# Reading a nanobody interface on RimO, mutation by mutation

The surface at issue is a greasy strand patch rimmed by polar and charged loops. It belongs to a probable single domain of the *Bartonella* ribosomal protein S12 methylthiotransferase RimO, an enzyme that modifies a ribosomal protein. The binder was a nanobody, which reached this patch with its three variable loops (CDR1, CDR2 and CDR3) and part of its framework. Every structure and every verdict on binding below was computed; none was measured in an experiment.

Target sequence: MAKQQKISTHLLKKKVGKRLQILIDESQGKIAKGLSQYDAPEIDGVVYISSRLPLRVGEFVIVKIERSDAYDLYGIAV

Starting nanobody: QVQLQESGGGLVQAGGSLRLSCAASGSISSRNPMGWYRQAPGKQREFVAISLGRRVIIAGSVKGRFTISRDNAKNTVYLQMNSLEPEDTAVYYCNVAWGGLRYWGQGTQVTVSA

Here is the predicted structure of the unmutated complex.
Amino acid sequence: MAKQQKISTHLLKKKVGKRLQILIDESQGKIAKGLSQYDAPEIDGVVYISSRLPLRVGEFVIVKIERSDAYDLYGIAV
Amino acid sequence: QVQLQESGGGLVQAGGSLRLSCAASGSISSRNPMGWYRQAPGKQREFVAISLGRRVIIAGSVKGRFTISRDNAKNTVYLQMNSLEPEDTAVYYCNVAWGGLRYWGQGTQVTVSA
Repeated sequence: MAKQQKISTHLLKKKVGKRLQILIDESQGKIAKGLSQYDAPEIDGVVYISSRLPLRVGEFVIVKIERSDAYDLYGIAV
Repeated sequence: QVQLQESGGGLVQAGGSLRLSCAASGSISSRNPMGWYRQAPGKQREFVAISLGRRVIIAGSVKGRFTISRDNAKNTVYLQMNSLEPEDTAVYYCNVAWGGLRYWGQGTQVTVSA
């Protein structure tokens, strides 16, 4: 478990600076959570998204990834 | 190219159930989102449910009444609609996201009478 977590952390960090197409899973207006599995299948966690405009569940958006942690990505909808 | 074939729509009384099916052709896998959107007369198309890998996303308006399932061996997604209400009346469209594009079926009519 710990060894796979370190590998996942390295894979997530490689996405920082990239643009990913994200499916919105949950939304609270301009803050949302999304899934990247179809565009970046190695990512098991969620993508936390901030946006200038309200986001809707079921919407596909392009997100610029700004940072990562051990499980998740964080970015801004573009 | 992906082709989608929907089936299972029809007329049902309020409180009833329907099961929609959508089969996709082509090189589709569990990593490709497949799901359902609907459009009632005079309204914009709205999200209903989508399946991606082991995850499902269901619109709040139908949560608890609709469930989505998927048979990856047949590239088929199903929408089980229970406790149907007249407000669920719409054309239901299957959708798959593949190759950076979104493919749509022709739609199947669901009509729920009071």

Numbering simply runs along each chain as shown, so it will not match standard antibody schemes. On the target, Leu23, Leu35 and Phe60 formed the greasy center, with Gln21, Gln37, Asp25, Asp39, Asp44 and Arg56 among the polar residues around it. In the starting model, the binder's Pro33, Ile50, Ala97 and Arg102 touched Phe60, while Leu52 and Arg55 lay against Leu35. Ile57 sat by Leu23 and Asp25. From the framework, the Tyr37 side chain hydrogen-bonded to the backbone of Gly58, and Phe47 covered Val57 and Gly58.

## 1. Proline 33 to arginine, leucine 52 to valine

This mutant changed one residue in CDR1 and one in CDR2. It came out behind the starting design in the prediction, so the start remained the current lead. Pro33 had rested on the target's Phe60 and Leu52 on its Leu35. The mutant's placement was too uncertain to read new contacts from. One plausible reason is that arginine brought a positive charge to a spot where proline had met an aromatic ring, though the two mutations were not separated.

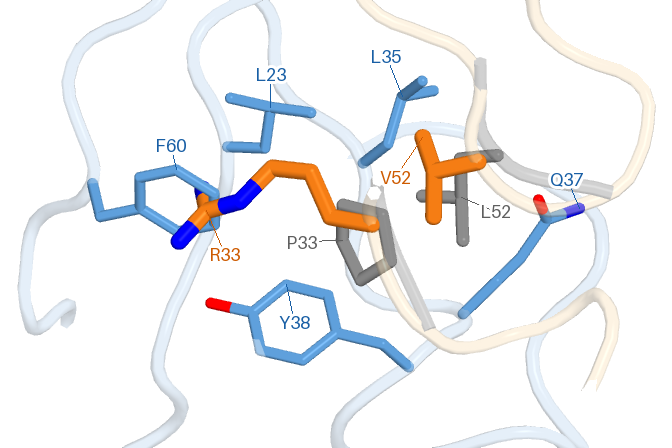
Close-up of proline 33 to arginine and leucine 52 to valine, with the variant laid onto the earlier design's pose near target residues Leu23, Leu35, Gln37, Tyr38 and Phe60; old side chains are gray, new ones orange and the target's residues blue. Dashes in these pictures mark polar contacts in a single prediction; the text counts only contacts that most of the models share.

## 2. Arginine 31 to tryptophan, proline 33 to phenylalanine, leucine 52 to histidine

With these three mutations together, the calculation saw practically no difference from the current lead, which stayed in place. Arg31 had touched the target's Pro41; Trp31 covered Ala40 and Pro41 and hydrogen-bonded to the backbone of Asp39. Phe33 spread from Phe60 to Leu23, Leu35, Ser36 and Gln37. His52, however, gave up Leu52's contact with Leu35 and only grazed Ser36. The aromatic gains may have been offset by putting a more polar side chain where leucine had met leucine.

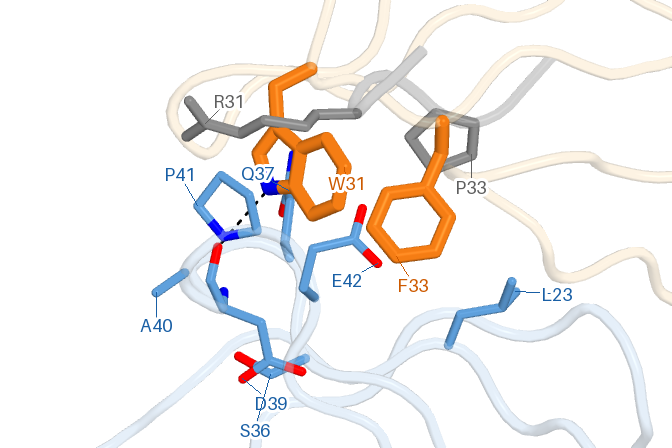
Close-up of proline 33 to phenylalanine and arginine 31 to tryptophan, with target residues Leu23, Ser36, Gln37, Asp39, Ala40, Pro41 and Glu42.

## 3. Proline 33 to alanine, tryptophan 98 to methionine, glycine 100 to leucine

This mutant, one mutation in CDR1 and two in CDR3, was favored by the calculation and became the current lead. Ala33 kept the contact with the target's Phe60 and added a backbone hydrogen bond to Gln37. Trp98 had made no steady contact, and Met98 only brushed Gln37. Leu100 now covered Leu20 and Gln21, where Gly100 had barely reached Gln21. Next to it, Gly99 and Leu101 gained backbone hydrogen bonds to Gln21. A nonpolar side chain at 100 probably helped by meeting Leu20, but the three mutations shared the gain.

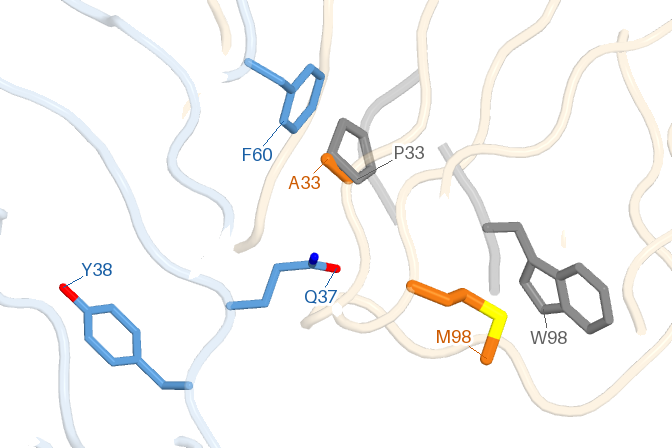
Close-up of proline 33 to alanine and tryptophan 98 to methionine, with target residues Gln37, Tyr38 and Phe60.

## 4. Asparagine 32 to glutamine, leucine 52 to threonine, arginine 55 to tyrosine

The combination was predicted to destabilize the complex severely, and the current lead was kept. In that lead, Asn32 hydrogen-bonded to the target's Gln37, Leu52 touched Leu35 and Gln37, and Arg55 paired its charge with Asp25 while lying against Leu35. No reliable placement emerged for the mutant. Tyrosine cannot replace arginine's positive charge, which may have mattered beside Asp25, but nothing here isolates that mutation.

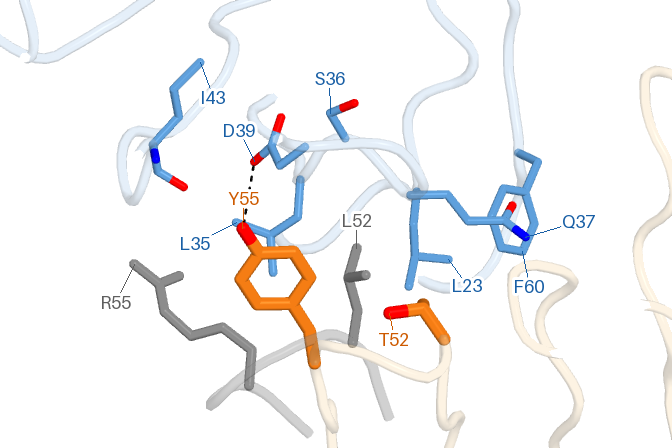
Close-up of arginine 55 to tyrosine and leucine 52 to threonine, with target residues Leu23, Leu35, Ser36, Gln37, Asp39, Ile43 and Phe60.

## 5. Isoleucine 57 to lysine, asparagine 95 to aspartate

Here a CDR2 mutation was paired with one in CDR3. The mutant fell far behind in the prediction, and the current lead did not change. Ile57 had sat against the target's Leu23 and Asp25, whereas Asn95 had only a faint contact with Phe60. The new pose could not be trusted. The likely problem was lysine's charge being placed against Leu23, even with Asp25 close by.

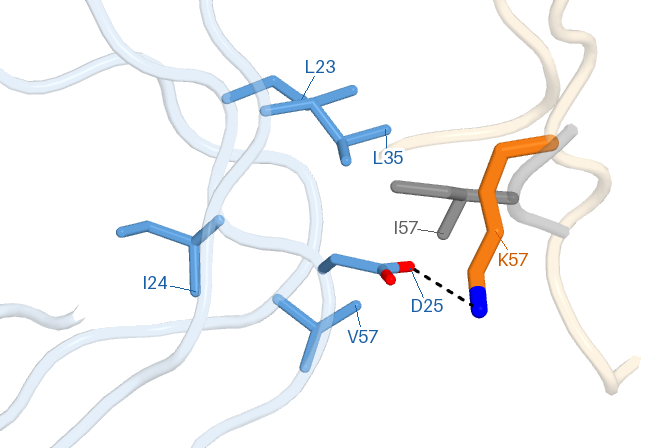
Close-up of isoleucine 57 to lysine, with target residues Leu23, Ile24, Asp25, Leu35 and Val57.

## 6. Asparagine 95 to phenylalanine, glycine 99 to proline

Both of these mutations were in CDR3. Together they were disfavored by the calculation, leaving the current lead as it was. Phe95 did gain a fuller contact with the target's Phe60. Pro99, though, lost Gly99's backbone hydrogen bond to Gln21. Leu101 lost its own bond to Gln21, Leu100 came away from Leu20, and Arg102 left Gln21; a new backbone bond from Met98 was the only other gain. Proline's rigid ring may have forced the loop out of a shape that suited Gln21.

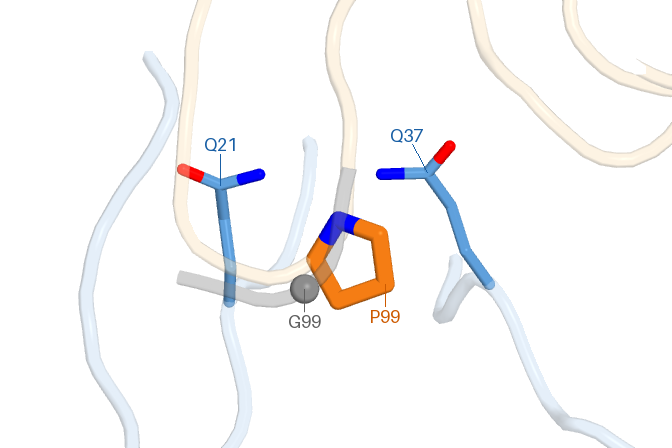
Close-up of glycine 99 to proline, with target residues Gln21 and Gln37.

## 7. Asparagine 95 to aspartate, leucine 101 to threonine

This pair was predicted to be roughly neutral, and the current lead held its place. Asp95 grazed the target's Phe60 just as Asn95 had, and Thr101 preserved the backbone hydrogen bond to Gln21. Since that bond does not use the side chain, swapping leucine for threonine would be expected to cost little. The result also makes lysine 57 the likelier culprit in mutant 5, which carried the same aspartate on the same lead.

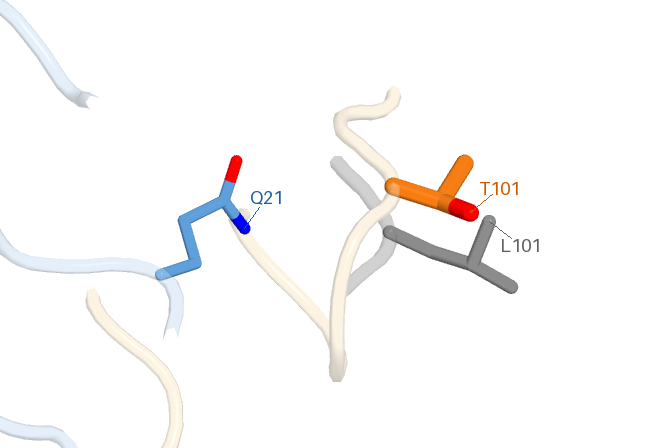
Close-up of leucine 101 to threonine, with target residue Gln21.

## 8. Valine 56 to isoleucine, arginine 102 to glutamine

One mutation fell in CDR2 and the other in CDR3. The mutant came out ahead in the prediction and became the current lead. Residue 56 made no steady contact before or after. Arg102 had touched the target's Gln21 and Phe60; Gln102 kept only Phe60. Nearby, Ile50 exchanged its contact with Phe60 for one with Gly58. These contacts do not explain the gain.

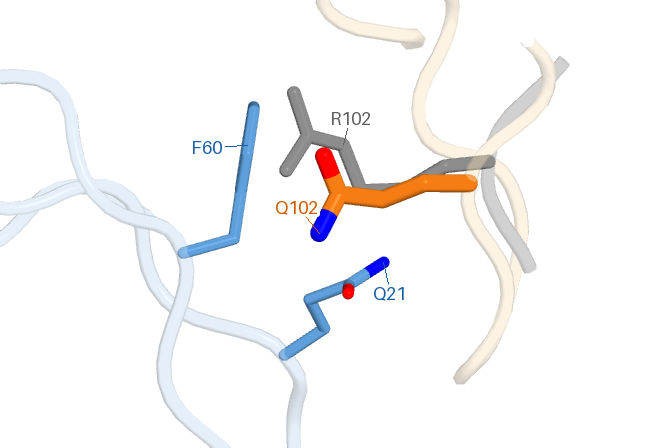
Close-up of arginine 102 to glutamine, with target residues Gln21 and Phe60.

## 9. Isoleucine 50 to asparagine, glutamine 102 to tryptophan

The calculation strongly disfavored this pair, so the current lead stood. Ile50 had been lying against the target's Leu23 and Gly58, and Gln102 against Phe60. The mutant had no dependable pose to compare. Polar asparagine was probably a poor substitute for isoleucine beside Leu23, although bulky Trp102 may have contributed too.

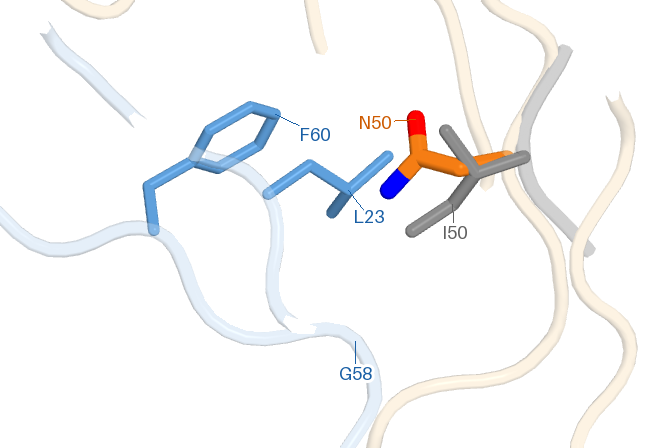
Close-up of isoleucine 50 to asparagine, with target residues Leu23, Gly58 and Phe60.

## 10. Arginine 54 to aspartate, isoleucine 57 to leucine

These two CDR2 mutations were predicted to stabilize the complex, and the mutant became the current lead. That happened even though Arg54 gave up a salt bridge with the target's Asp44 and Asp54 found no steady partner. Leu57 touched both Leu23 and Asp25, where Ile57 had been touching Leu23 alone, and the framework's Gln44 gained a hydrogen bond to Arg56. The extra nonpolar contact at Leu57 may have helped, but the contacts do not show why losing the salt bridge was tolerated.

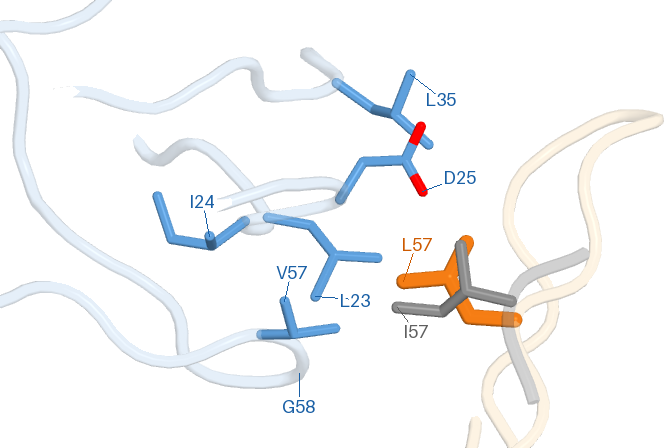
Close-up of isoleucine 57 to leucine, with target residues Leu23, Ile24, Asp25, Leu35, Val57 and Gly58.

## 11. Leucine 57 to isoleucine, leucine 100 to glycine, glutamine 102 to arginine

All three mutations restored residues of the starting design. The mutant came out far behind in the prediction, and the current lead was retained. Leu57 had contacted the target's Leu23 and Asp25, Leu100 had covered Leu20 and Ile62, and Gln102 had met Phe60. The mutant's pose was not reliable. Glycine has no side chain with which to cover Leu20 and Ile62, a likely part of the loss, but the shares cannot be divided.

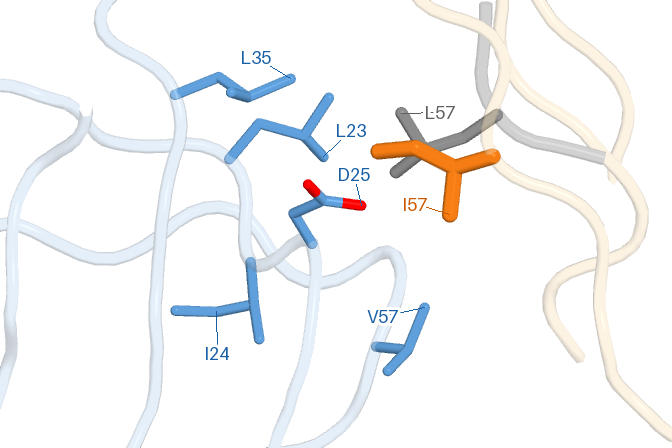
Close-up of leucine 57 to isoleucine, with target residues Leu23, Ile24, Asp25, Leu35 and Val57.

## 12. Isoleucine 50 to serine, leucine 52 to valine, leucine 100 to glycine

This trio was predicted to destabilize the complex, and the current lead survived. Ser50 hardly met the target's Leu23 and lost Gly58. Val52 kept only traces of Leu52's contacts with Leu23, Leu35 and Gln37, and Gly100 no longer covered Leu20 and Ile62. Ala33 gained a backbone hydrogen bond to Gln37, but contacts from Arg31, Gln44 and Gly99 disappeared. All three new side chains were smaller, which probably left the greasy patch poorly covered.

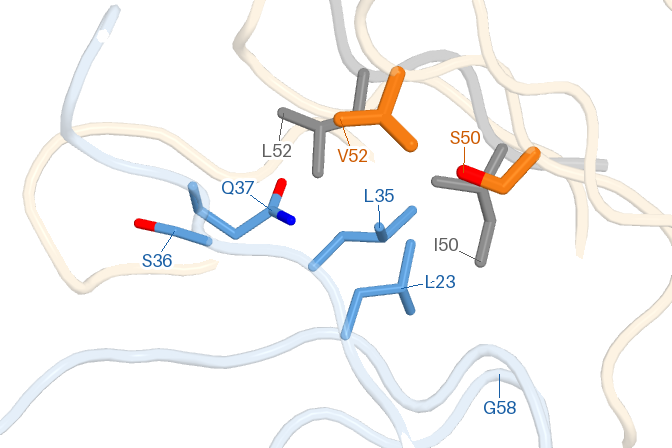
Close-up of leucine 52 to valine and isoleucine 50 to serine, with target residues Leu23, Leu35, Ser36, Gln37 and Gly58.

## 13. Asparagine 32 to tyrosine, leucine 52 to methionine, leucine 57 to phenylalanine

The mutant, with one mutation in CDR1 and two in CDR2, was favored by the calculation and became the current lead. Tyr32 lay against the target's Gln37, which Asn32 had scarcely reached. Met52 kept Leu23, Leu35 and Gln37 and added Phe60. Phe57 exchanged Asp25 for Leu35 while holding on to Leu23. Larger side chains with more nonpolar surface probably suited this patch, though the gain belongs to the group.

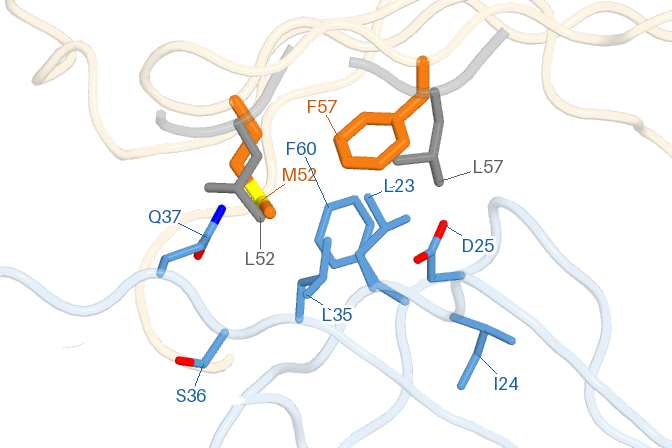
Close-up of leucine 52 to methionine and leucine 57 to phenylalanine, with target residues Leu23, Ile24, Asp25, Leu35, Ser36, Gln37 and Phe60.

## 14. Alanine 97 to tryptophan, leucine 100 to proline, leucine 101 to isoleucine

Three CDR3 mutations came together here. The result was far behind in the prediction, and the current lead was unchanged. Ala97 had touched the target's Phe60 and made a backbone hydrogen bond to Gln37, Leu100 had covered Leu20 and Ile62, and Leu101 had bonded to Gln21 through its backbone. No believable placement remained. Tryptophan may simply have been too large for alanine's place, but rigid Pro100 is also a suspect.

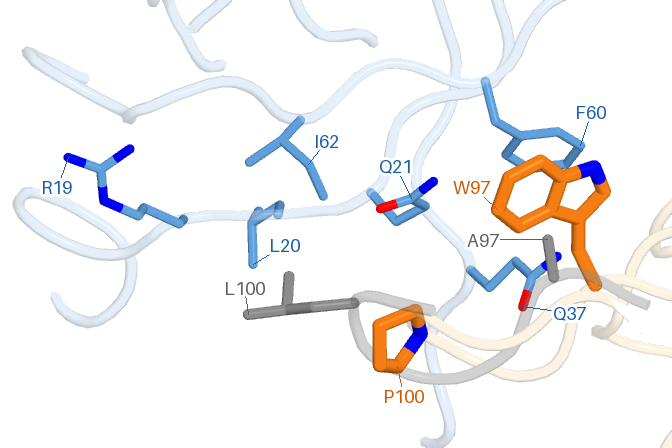
Close-up of alanine 97 to tryptophan and leucine 100 to proline, with target residues Arg19, Leu20, Gln21, Gln37, Phe60 and Ile62.

## 15. Tyrosine 32 to arginine, glycine 99 to leucine

This CDR1 and CDR3 pair was disfavored by the calculation, and the current lead remained. Arg32 only skimmed the target's Gln37, which Tyr32 had covered. Leu99 found Tyr38 but lost Gly99's backbone hydrogen bond to Gln21, and Leu100 came off Leu20. Ala33 gained a backbone bond to Gln37. Leucine's bulk at a glycine position may have displaced the loop.

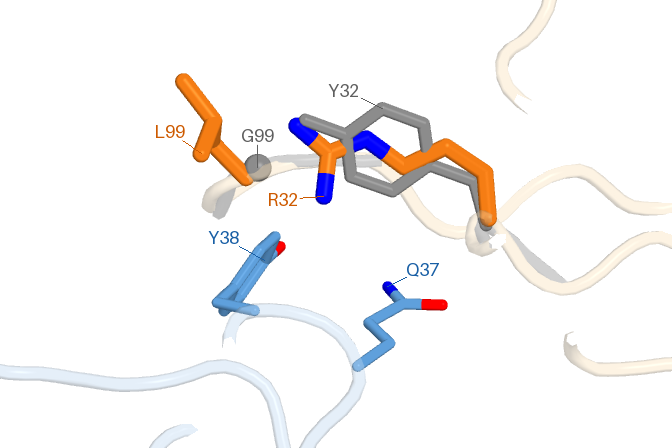
Close-up of glycine 99 to leucine and tyrosine 32 to arginine, with target residues Gln37 and Tyr38.

## 16. Tyrosine 32 to threonine, glycine 99 to leucine, leucine 101 to lysine

Combined, these mutations were predicted to destabilize the complex, and the current lead was not replaced. Thr32 barely met the target's Gln37. Leu99 again reached Tyr38, this time with a backbone hydrogen bond as well. Lys101 lost the backbone bond to Gln21, while Met98 and Ala33 gained backbone bonds to Gln21 and Gln37. Arg31, Leu100 and Gln102 lost their contacts with Asp39, Leu20 and Phe60. Bulk at position 99 could again have shifted the loop, though the other two mutations may share the blame.

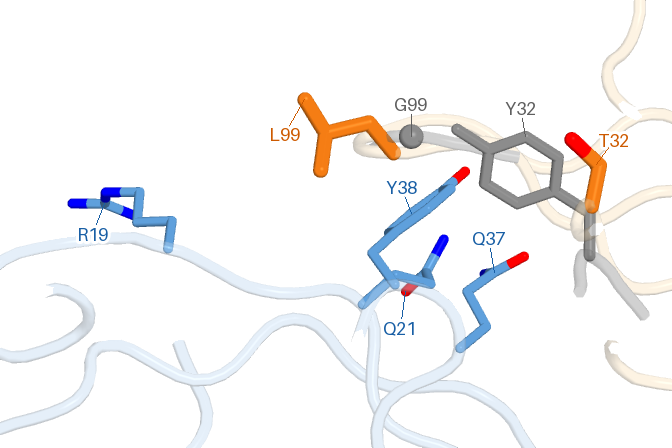
Close-up of glycine 99 to leucine and tyrosine 32 to threonine, with target residues Arg19, Gln21, Gln37 and Tyr38.

## What this target wants from a binder

The best design overall was mutant 13, predicted to bind far better than the starting nanobody, with a confidently modelled interface.

Final nanobody: QVQLQESGGGLVQAGGSLRLSCAASGSISSRYAMGWYRQAPGKQREFVAISMGDRIFIAGSVKGRFTISRDNAKNTVYLQMNSLEPEDTAVYYCNVAMGLLQYWGQGTQVTVSA

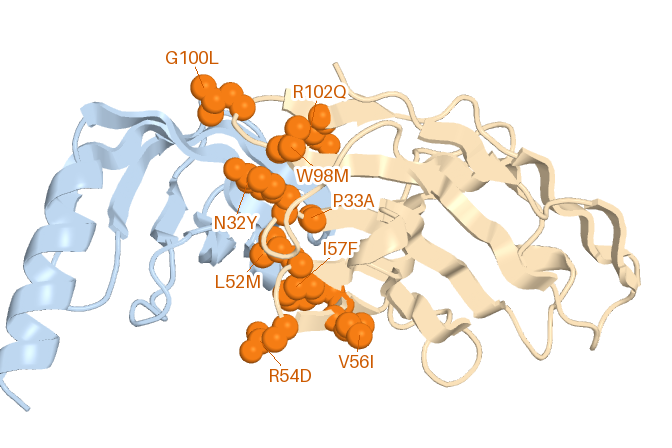
The whole final complex, with the target pale blue, the binder pale orange and the side chains that differ from the start shown as orange spheres.

The predictions favored a nonpolar CDR2 over the target's Leu23, Leu35 and Phe60. Position 50 held isoleucine, and asparagine and serine appeared only in losing mutants. Position 52 suited leucine or methionine; valine, threonine and histidine never featured in a gain. Position 57 accepted isoleucine, leucine and phenylalanine, while lysine was the probable cause of a large predicted loss.

In CDR3, the predictions favored leucine at 100, over Leu20 and Ile62, and glycine at 99, where proline and leucine came only with losses. Position 101 seemed to matter mainly for its backbone bond to Gln21, since threonine was tolerated. Small alanine at 97 and glutamine at 102 are the safer choices, although the alternatives were tested only in groups.

In CDR1, small Ala33 and aromatic Tyr32 belonged to the best design, but their separate effects are unknown. Arg31 formed a salt bridge with Asp39 there, and Arg55 lay against Leu35. Charge is therefore best kept at the rim, and even there a salt bridge was no guarantee, as the loss of Arg54 showed. The framework's Tyr37, Gln44, Arg45 and Phe47, which contacted the stretch from Arg56 to Gly58, are worth preserving. Above all, the predictions advise against polar or shortened side chains over the greasy center, and against bulk or rigidity where CDR3 meets Gln21.